Client: What is the target?

Consultant: It is erythronate-4-phosphate dehydrogenase from Gammaproteobacteria, possibly just one domain. The binder is a nanobody.

Client: Here is the target: MKILVDENMPYARDLFSRLGEVTAVPGRPIPVAQLADADALMVRSVTKVNESLLAGKPIKFVGTATAGTDHVDEAWLKQAGIGFFRCTWL

And the starting nanobody: QVQLVETGGGLVQPGGSLKLSCAASGSIDDDYLVGWYRQAPGKQRELVATMLSPNVIISEDSVKGRFTISRDNAKNTVYLQMNSLKPEDTAVYYCNAIAFDDDYYDYWGQGTQVTVSS

The predicted pose of the binder on its target:
Amino acid sequence: MKILVDENMPYARDLFSRLGEVTAVPGRPIPVAQLADADALMVRSVTKVNESLLAGKPIKFVGTATAGTDHVDEAWLKQAGIGFFRCTWL
Amino acid sequence: QVQLVETGGGLVQPGGSLKLSCAASGSIDDDYLVGWYRQAPGKQRELVATMLSPNVIISEDSVKGRFTISRDNAKNTVYLQMNSLKPEDTAVYYCNAIAFDDDYYDYWGQGTQVTVSS
């Protein structure tokens, strides 16, 4: 499982490395080449998550380490069958 | 501060079922990341299943459709239902819980043995 993590989430690499291969990436912009084969994406509010970012990608779930979720189109994620979770403890 | 105790392991025939329980000594709520790991002799500990949220569960491919992680926060207990067991599932199964407070805290149980053999 390939997991992309925003490079400015200091504990996320250690936490998610037990789940798969973790790559730290910039949040604005997220590298399109790395999204092409990624299974998961962990973001902060600087990354807008929507159809234009993720349509046609193999992403299975998205997580955010933010209190708010205005940067995430949750309705589209649900429609696309992509799991979404919020974790404020990162 | 949190102690985790696994129960429910044992010897079972191939195709059988077991349900593992992980009792926590303190309150574990949805802010804890809970999971099950296993370690077979001579192998590294590997993820079995983890619950990132009620709606986001990650499982190892070899157990998908056979193993189900669940939690009961009122009982401070995490479960692993194991169906259609195979000899390759033989391992020590560990409960894990992760909390964050200034740094992250990684809690592990002592493990319970599961042996699948005819």

Where do they meet?

Consultant: On a largely hydrophobic patch that includes target Y11, L15, F16, L19, F61, F85 and W89, beside the charged R18. Numbering runs sequentially along each chain, without an antibody scheme. All structures and binding effects here are computed from modelled interfaces, not measured.

Client: What does D31N+D106L do?

Consultant: Computed binding goes down sharply, and the mutant has no reliable placement. Binder D31 only grazes target W89, but binder D106 forms a salt bridge with target R18. Leucine cannot pair with that charge, a plausible cause, though neither substitution is isolated.

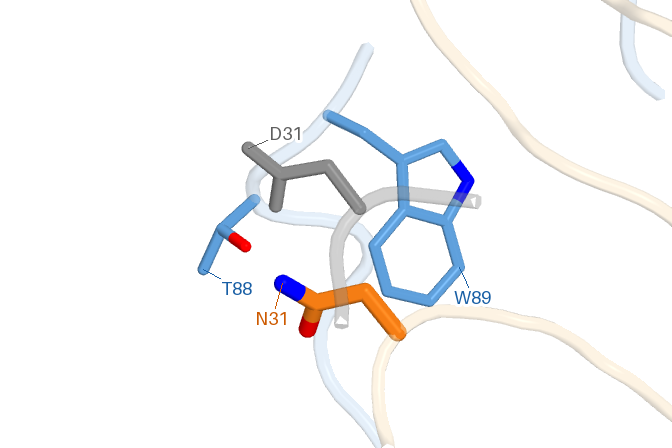
D31N near target T88 and W89, with the old side chain gray, the new orange and target residues blue. Dashes in these pictures mark polar contacts in a single prediction; the description keeps to bonds found in a majority of the models.

Client: And I58M+Y104R?

Consultant: The predicted effect is negative. Binder I58 rests against target M1 and F61, while binder Y104 skims target Y11, D14, L15 and R18. Arginine might repel R18, but the mutant's position is too uncertain to tell.

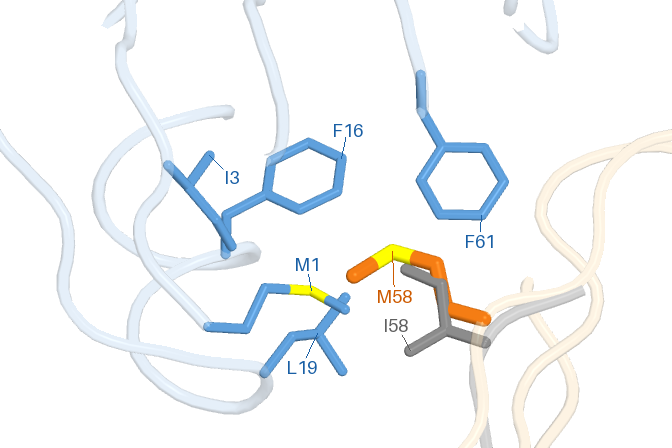
I58M among target M1, I3, F16, L19 and F61.

Client: What about I58D+Y104L?

Consultant: It is predicted to impair binding, with no dependable pose. Aspartate would put a charge against the nonpolar target M1 and F61, which is probably costly.

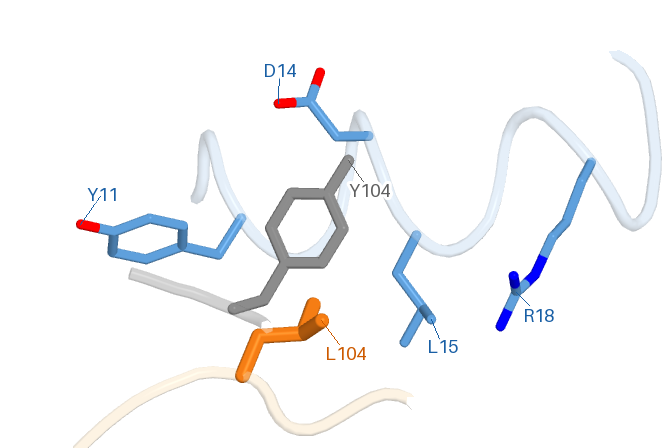
Y104L beside target Y11, D14, L15 and R18.

Client: How does D31E+Y104L fare?

Consultant: Computed binding goes up, and this becomes the parent sequence, the base for further substitutions. Binder E31 in CDR1, one carbon longer than aspartate, hydrogen-bonds to target T88 and its backbone. It also lies against target W89 and bonds to it through its own backbone. In CDR3, L104 replaces glancing contacts with packing against target Y11 and W89. Either substitution, or both, may contribute.

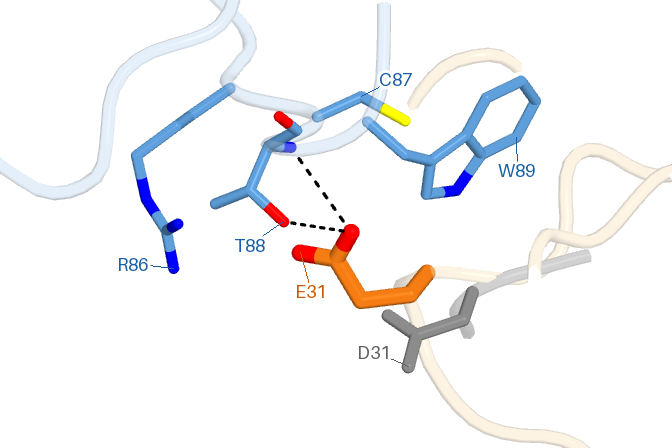
D31E beside target R86, C87, T88 and W89.

Client: What happens with E31Q+F100I?

Consultant: The predicted effect is strongly negative. Binder Q31 keeps none of glutamate's contacts. Binder I100 still touches target W89, but trades phenylalanine's packing against target Y11 for a backbone hydrogen bond. Elsewhere, binder N96 loses its bond to target R18, and binder K64 approaches the like-charged target K60, suggesting a wider shift.

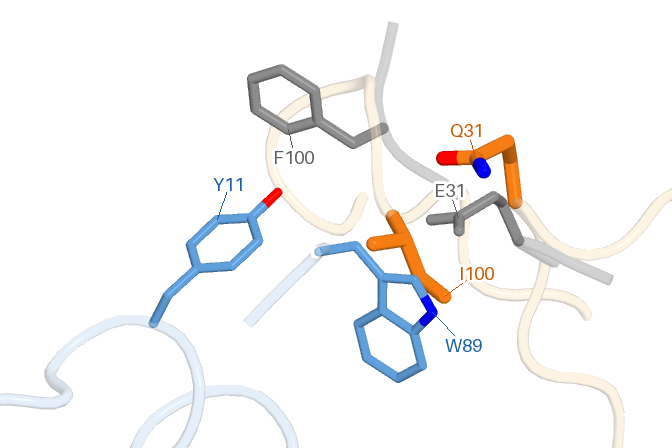
E31Q+F100I near target Y11 and W89, with the old binder overlaid on the new pose.

Client: And F100I+L104W?

Consultant: Computed binding drops steeply, leaving no trustworthy pose. Both binder positions sit against target Y11 and W89 in the parent sequence, so removing one ring and adding a bulkier one nearby may spoil their shared fit.

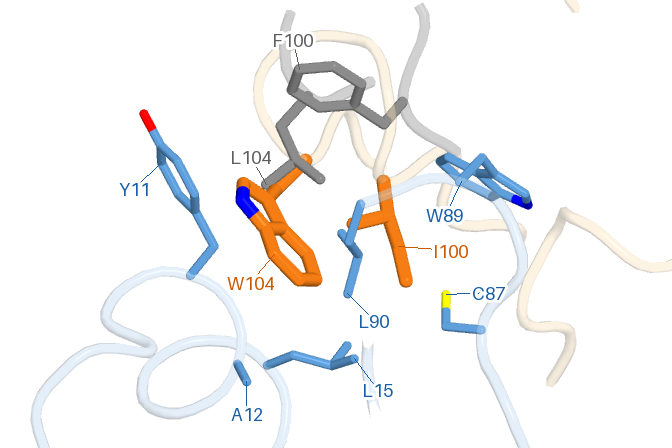
F100I+L104W amid target Y11, L15, C87 and W89.

Client: What does D30E+I58V do?

Consultant: It is predicted to improve binding, and both substitutions join the parent sequence. The smaller V58 in CDR2 still meets target M1 and F61, and binder position 30 has no lasting contact either way. Binder E31 even loses its bond to the backbone of target T88, so the contacts do not explain the gain.

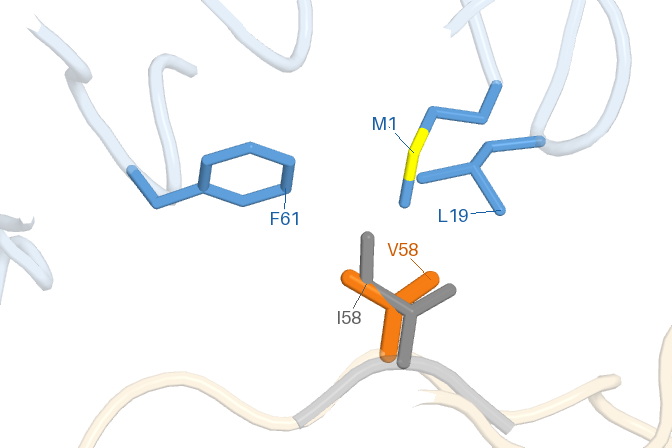
I58V beside target M1, L19 and F61.

Client: How about L52E+L104I?

Consultant: The predicted effect is large and negative, with no settled placement. L52 in CDR2 nestles among target F16, L19, F61 and F85, where burying glutamate's charge is probably expensive. Changing the branching at binder 104, beside target Y11, could also matter.

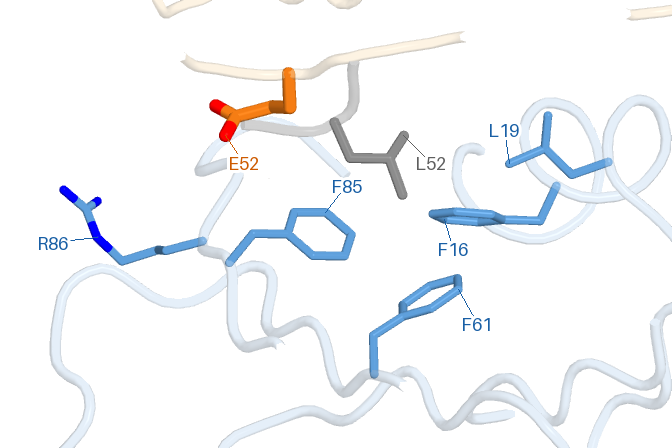
L52E among target F16, L19, F61 and F85, with the mutant overlaid on the earlier pose.

Client: And L52M+V58Y?

Consultant: Computed binding goes down. Binder M52 keeps leucine's four partners, while binder Y58 keeps target M1 but exchanges target F61 for L19. Tyrosine may be too bulky there, or flexible methionine may fit less snugly.

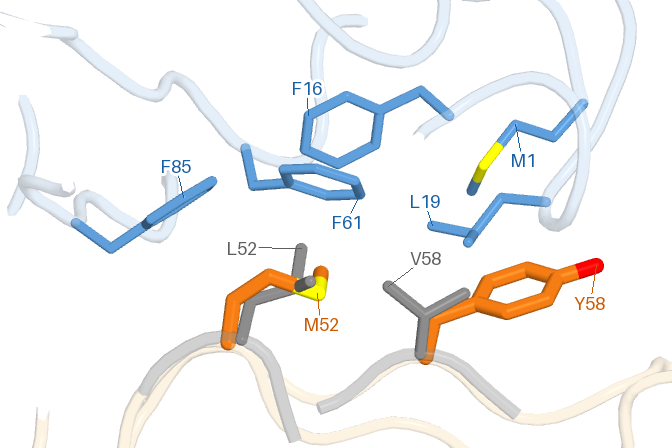
L52M+V58Y with target M1, F16, L19, F61 and F85.

Client: What comes of L52F+L104N?

Consultant: This pair is predicted to impair binding greatly. Both positions keep their partners, but binder F100 shifts from target Y11 to L15, and binder E31 loses its backbone bond to target W89. The larger F52 may displace the nanobody, and polar asparagine may suit Y11's ring less than leucine does.

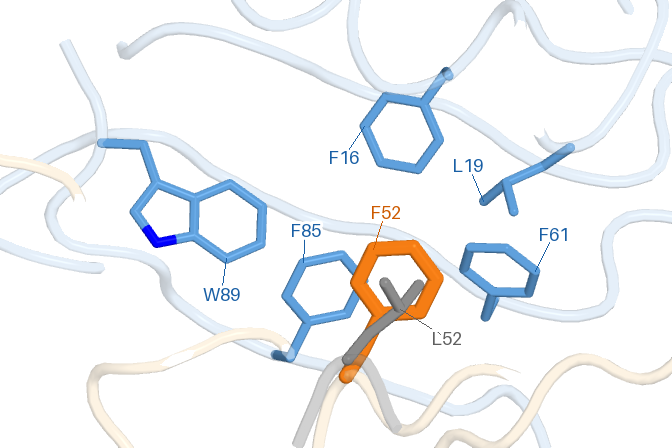
L52F among target F16, L19, F61, F85 and W89.

Client: What about E31D+L104Y?

Consultant: Restoring these starting residues has a negative predicted effect. Binder D31 loses the hydrogen bonds to target T88 and W89, perhaps through its shorter reach. Binder Y104 keeps target Y11 and gains a hydrogen bond to target R18, yet the pair still trails the parent sequence.

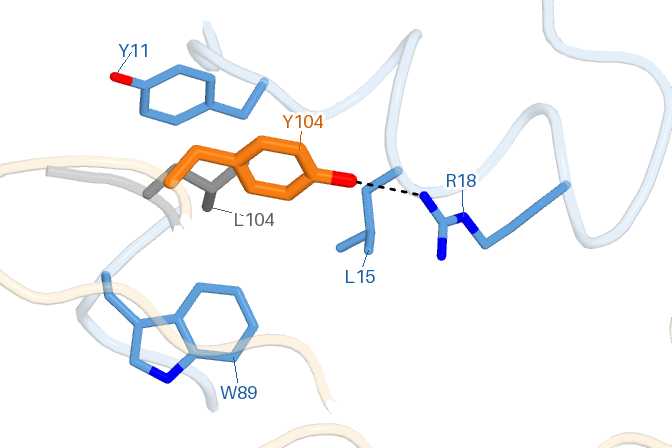
L104Y beside target Y11, L15, R18 and W89.

Client: And F100L+L104R?

Consultant: Computed binding falls a long way. Binder L100 keeps target Y11 and W89 and adds C87, while binder R104 still meets Y11. However, W89 loses binder E31's backbone bond and binder L33's packing. The missing ring or the added charge may unsettle that corner.

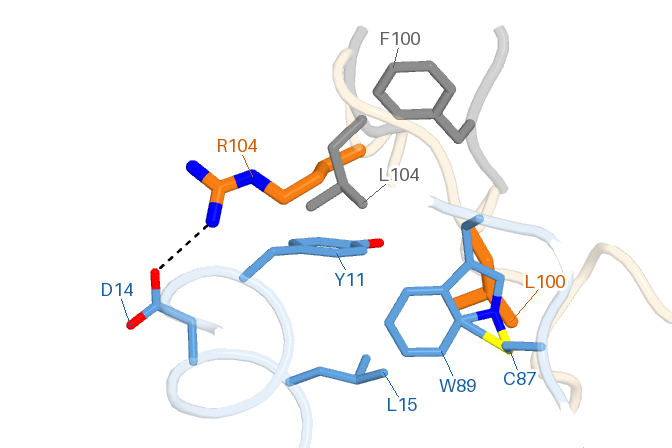
F100L+L104R with target Y11, D14, L15, C87 and W89.

Client: How does S53R+F100V fare?

Consultant: It is predicted to impair binding severely. Binder R53 packs against target F85, which serine only brushes, and bonds to the backbone of target R86. Binder D61 also gains a salt bridge with target K60. But binder V100 loses target Y11, and target W89 again loses E31's backbone bond and L33's packing. The new contacts apparently cannot compensate.

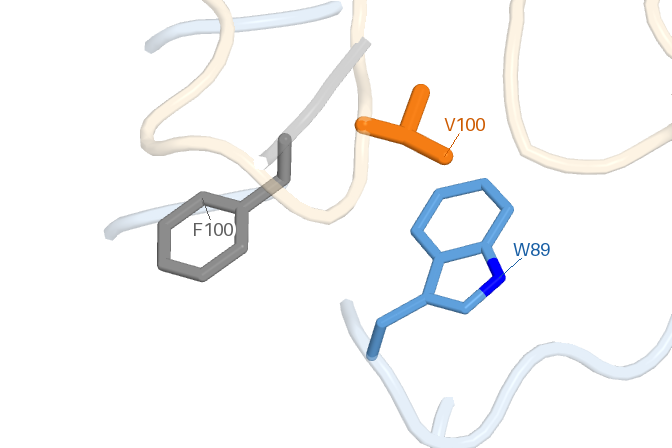
F100V beside target W89, with the old binder overlaid on the new pose.

Client: What does E31N+L104G do?

Consultant: Computed binding goes far down, and no pose is convincing. Asparagine may be too short to reach target T88, and glycine has no side chain to lay against target Y11.

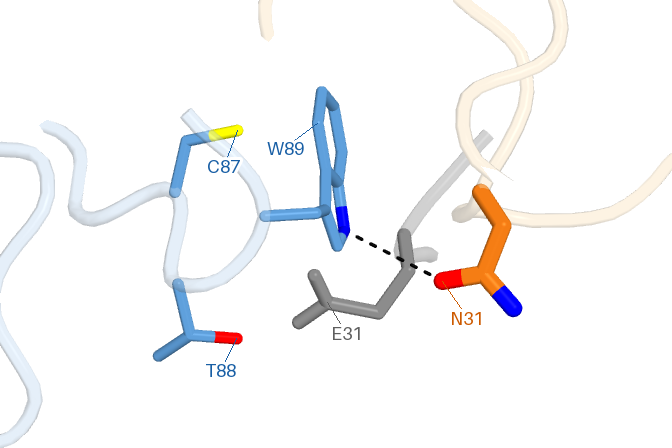
E31N near target C87, T88 and W89.

Client: And L33D+F100H?

Consultant: The predicted effect is heavily negative, with the placement unresolved. Binder L33 covers target L15 and W89, and binder F100 covers target Y11 and W89. A carboxylate and a more polar ring probably suit that hydrophobic surface poorly.

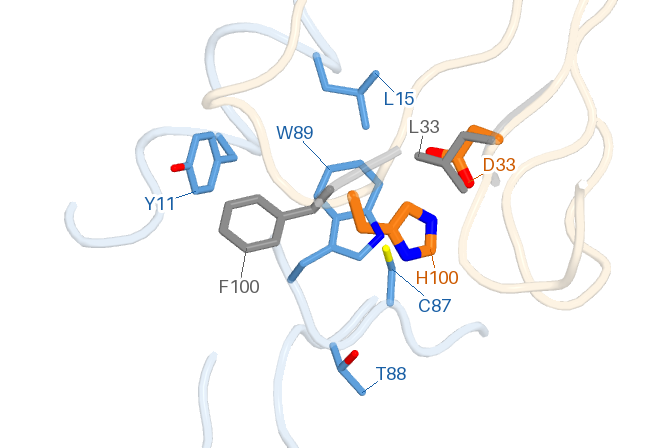
L33D+F100H near target Y11, L15 and W89, with the mutant overlaid on the earlier pose.

Client: What about I98V+A99G?

Consultant: Computed binding goes up, making this the parent sequence. In CDR3, V98 keeps target W89 and packs against target L15 instead of R18, while binder L33 loses L15. Binder G99, like alanine, scarcely meets W89. Valine may fit the nonpolar surface better, or glycine may let the loop relax; their effects cannot be separated.

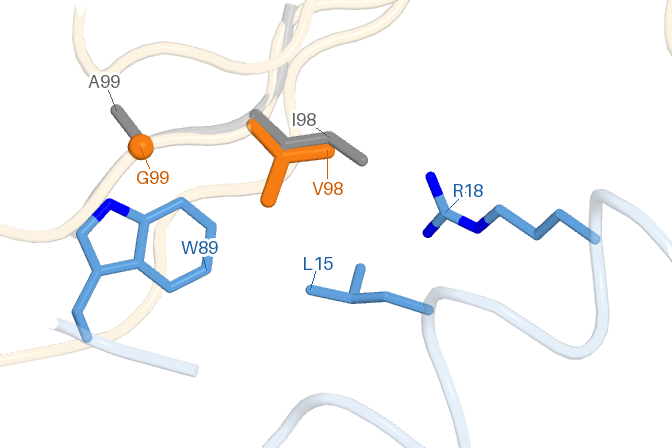
I98V+A99G beside target L15, R18 and W89.

Client: Which design is best overall?

Consultant: The one carrying D30E+D31E+I58V+I98V+A99G+Y104L. Its predicted binding is far better than the starting nanobody's, and its interface is modelled with confidence.

Its sequence is: QVQLVETGGGLVQPGGSLKLSCAASGSIDEEYLVGWYRQAPGKQRELVATMLSPNVIVSEDSVKGRFTISRDNAKNTVYLQMNSLKPEDTAVYYCNAVGFDDDLYDYWGQGTQVTVSS

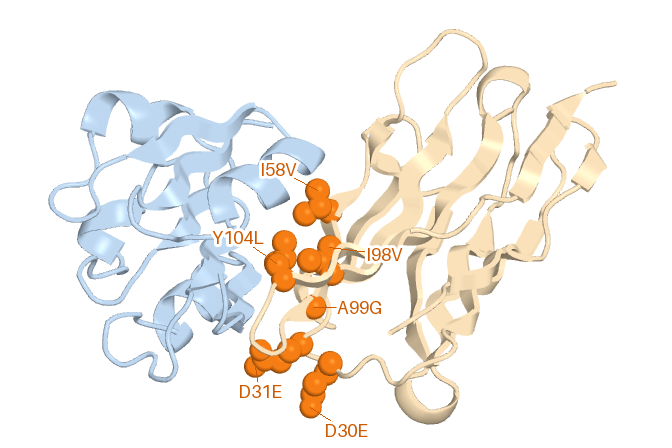
The final complex, with the target pale blue, the binder pale orange and side chains that differ from the start as orange spheres.

Client: So what does this target want from a binder?

Consultant: The predictions favor moderately sized aliphatic side chains on its hydrophobic patch: binder L52, V56 and V58 around target F61, and binder L33, V98 and L104 across target Y11, L15 and W89. They also favor keeping the aromatic binder F100, since every mutant replacing it fares far worse, although always with a second substitution. Framework residues Y37, on target R18, and L47, on target L19, extend the packing.

Among polar contacts, the favored design has binder E31 reaching target T88, and binder N96 and D106 holding target R18. The predictions argue against putting charges on the hydrophobic patch, adding large rings at binder 52, 58 or 104, shortening or neutralizing E31, and giving up the R18 salt bridge.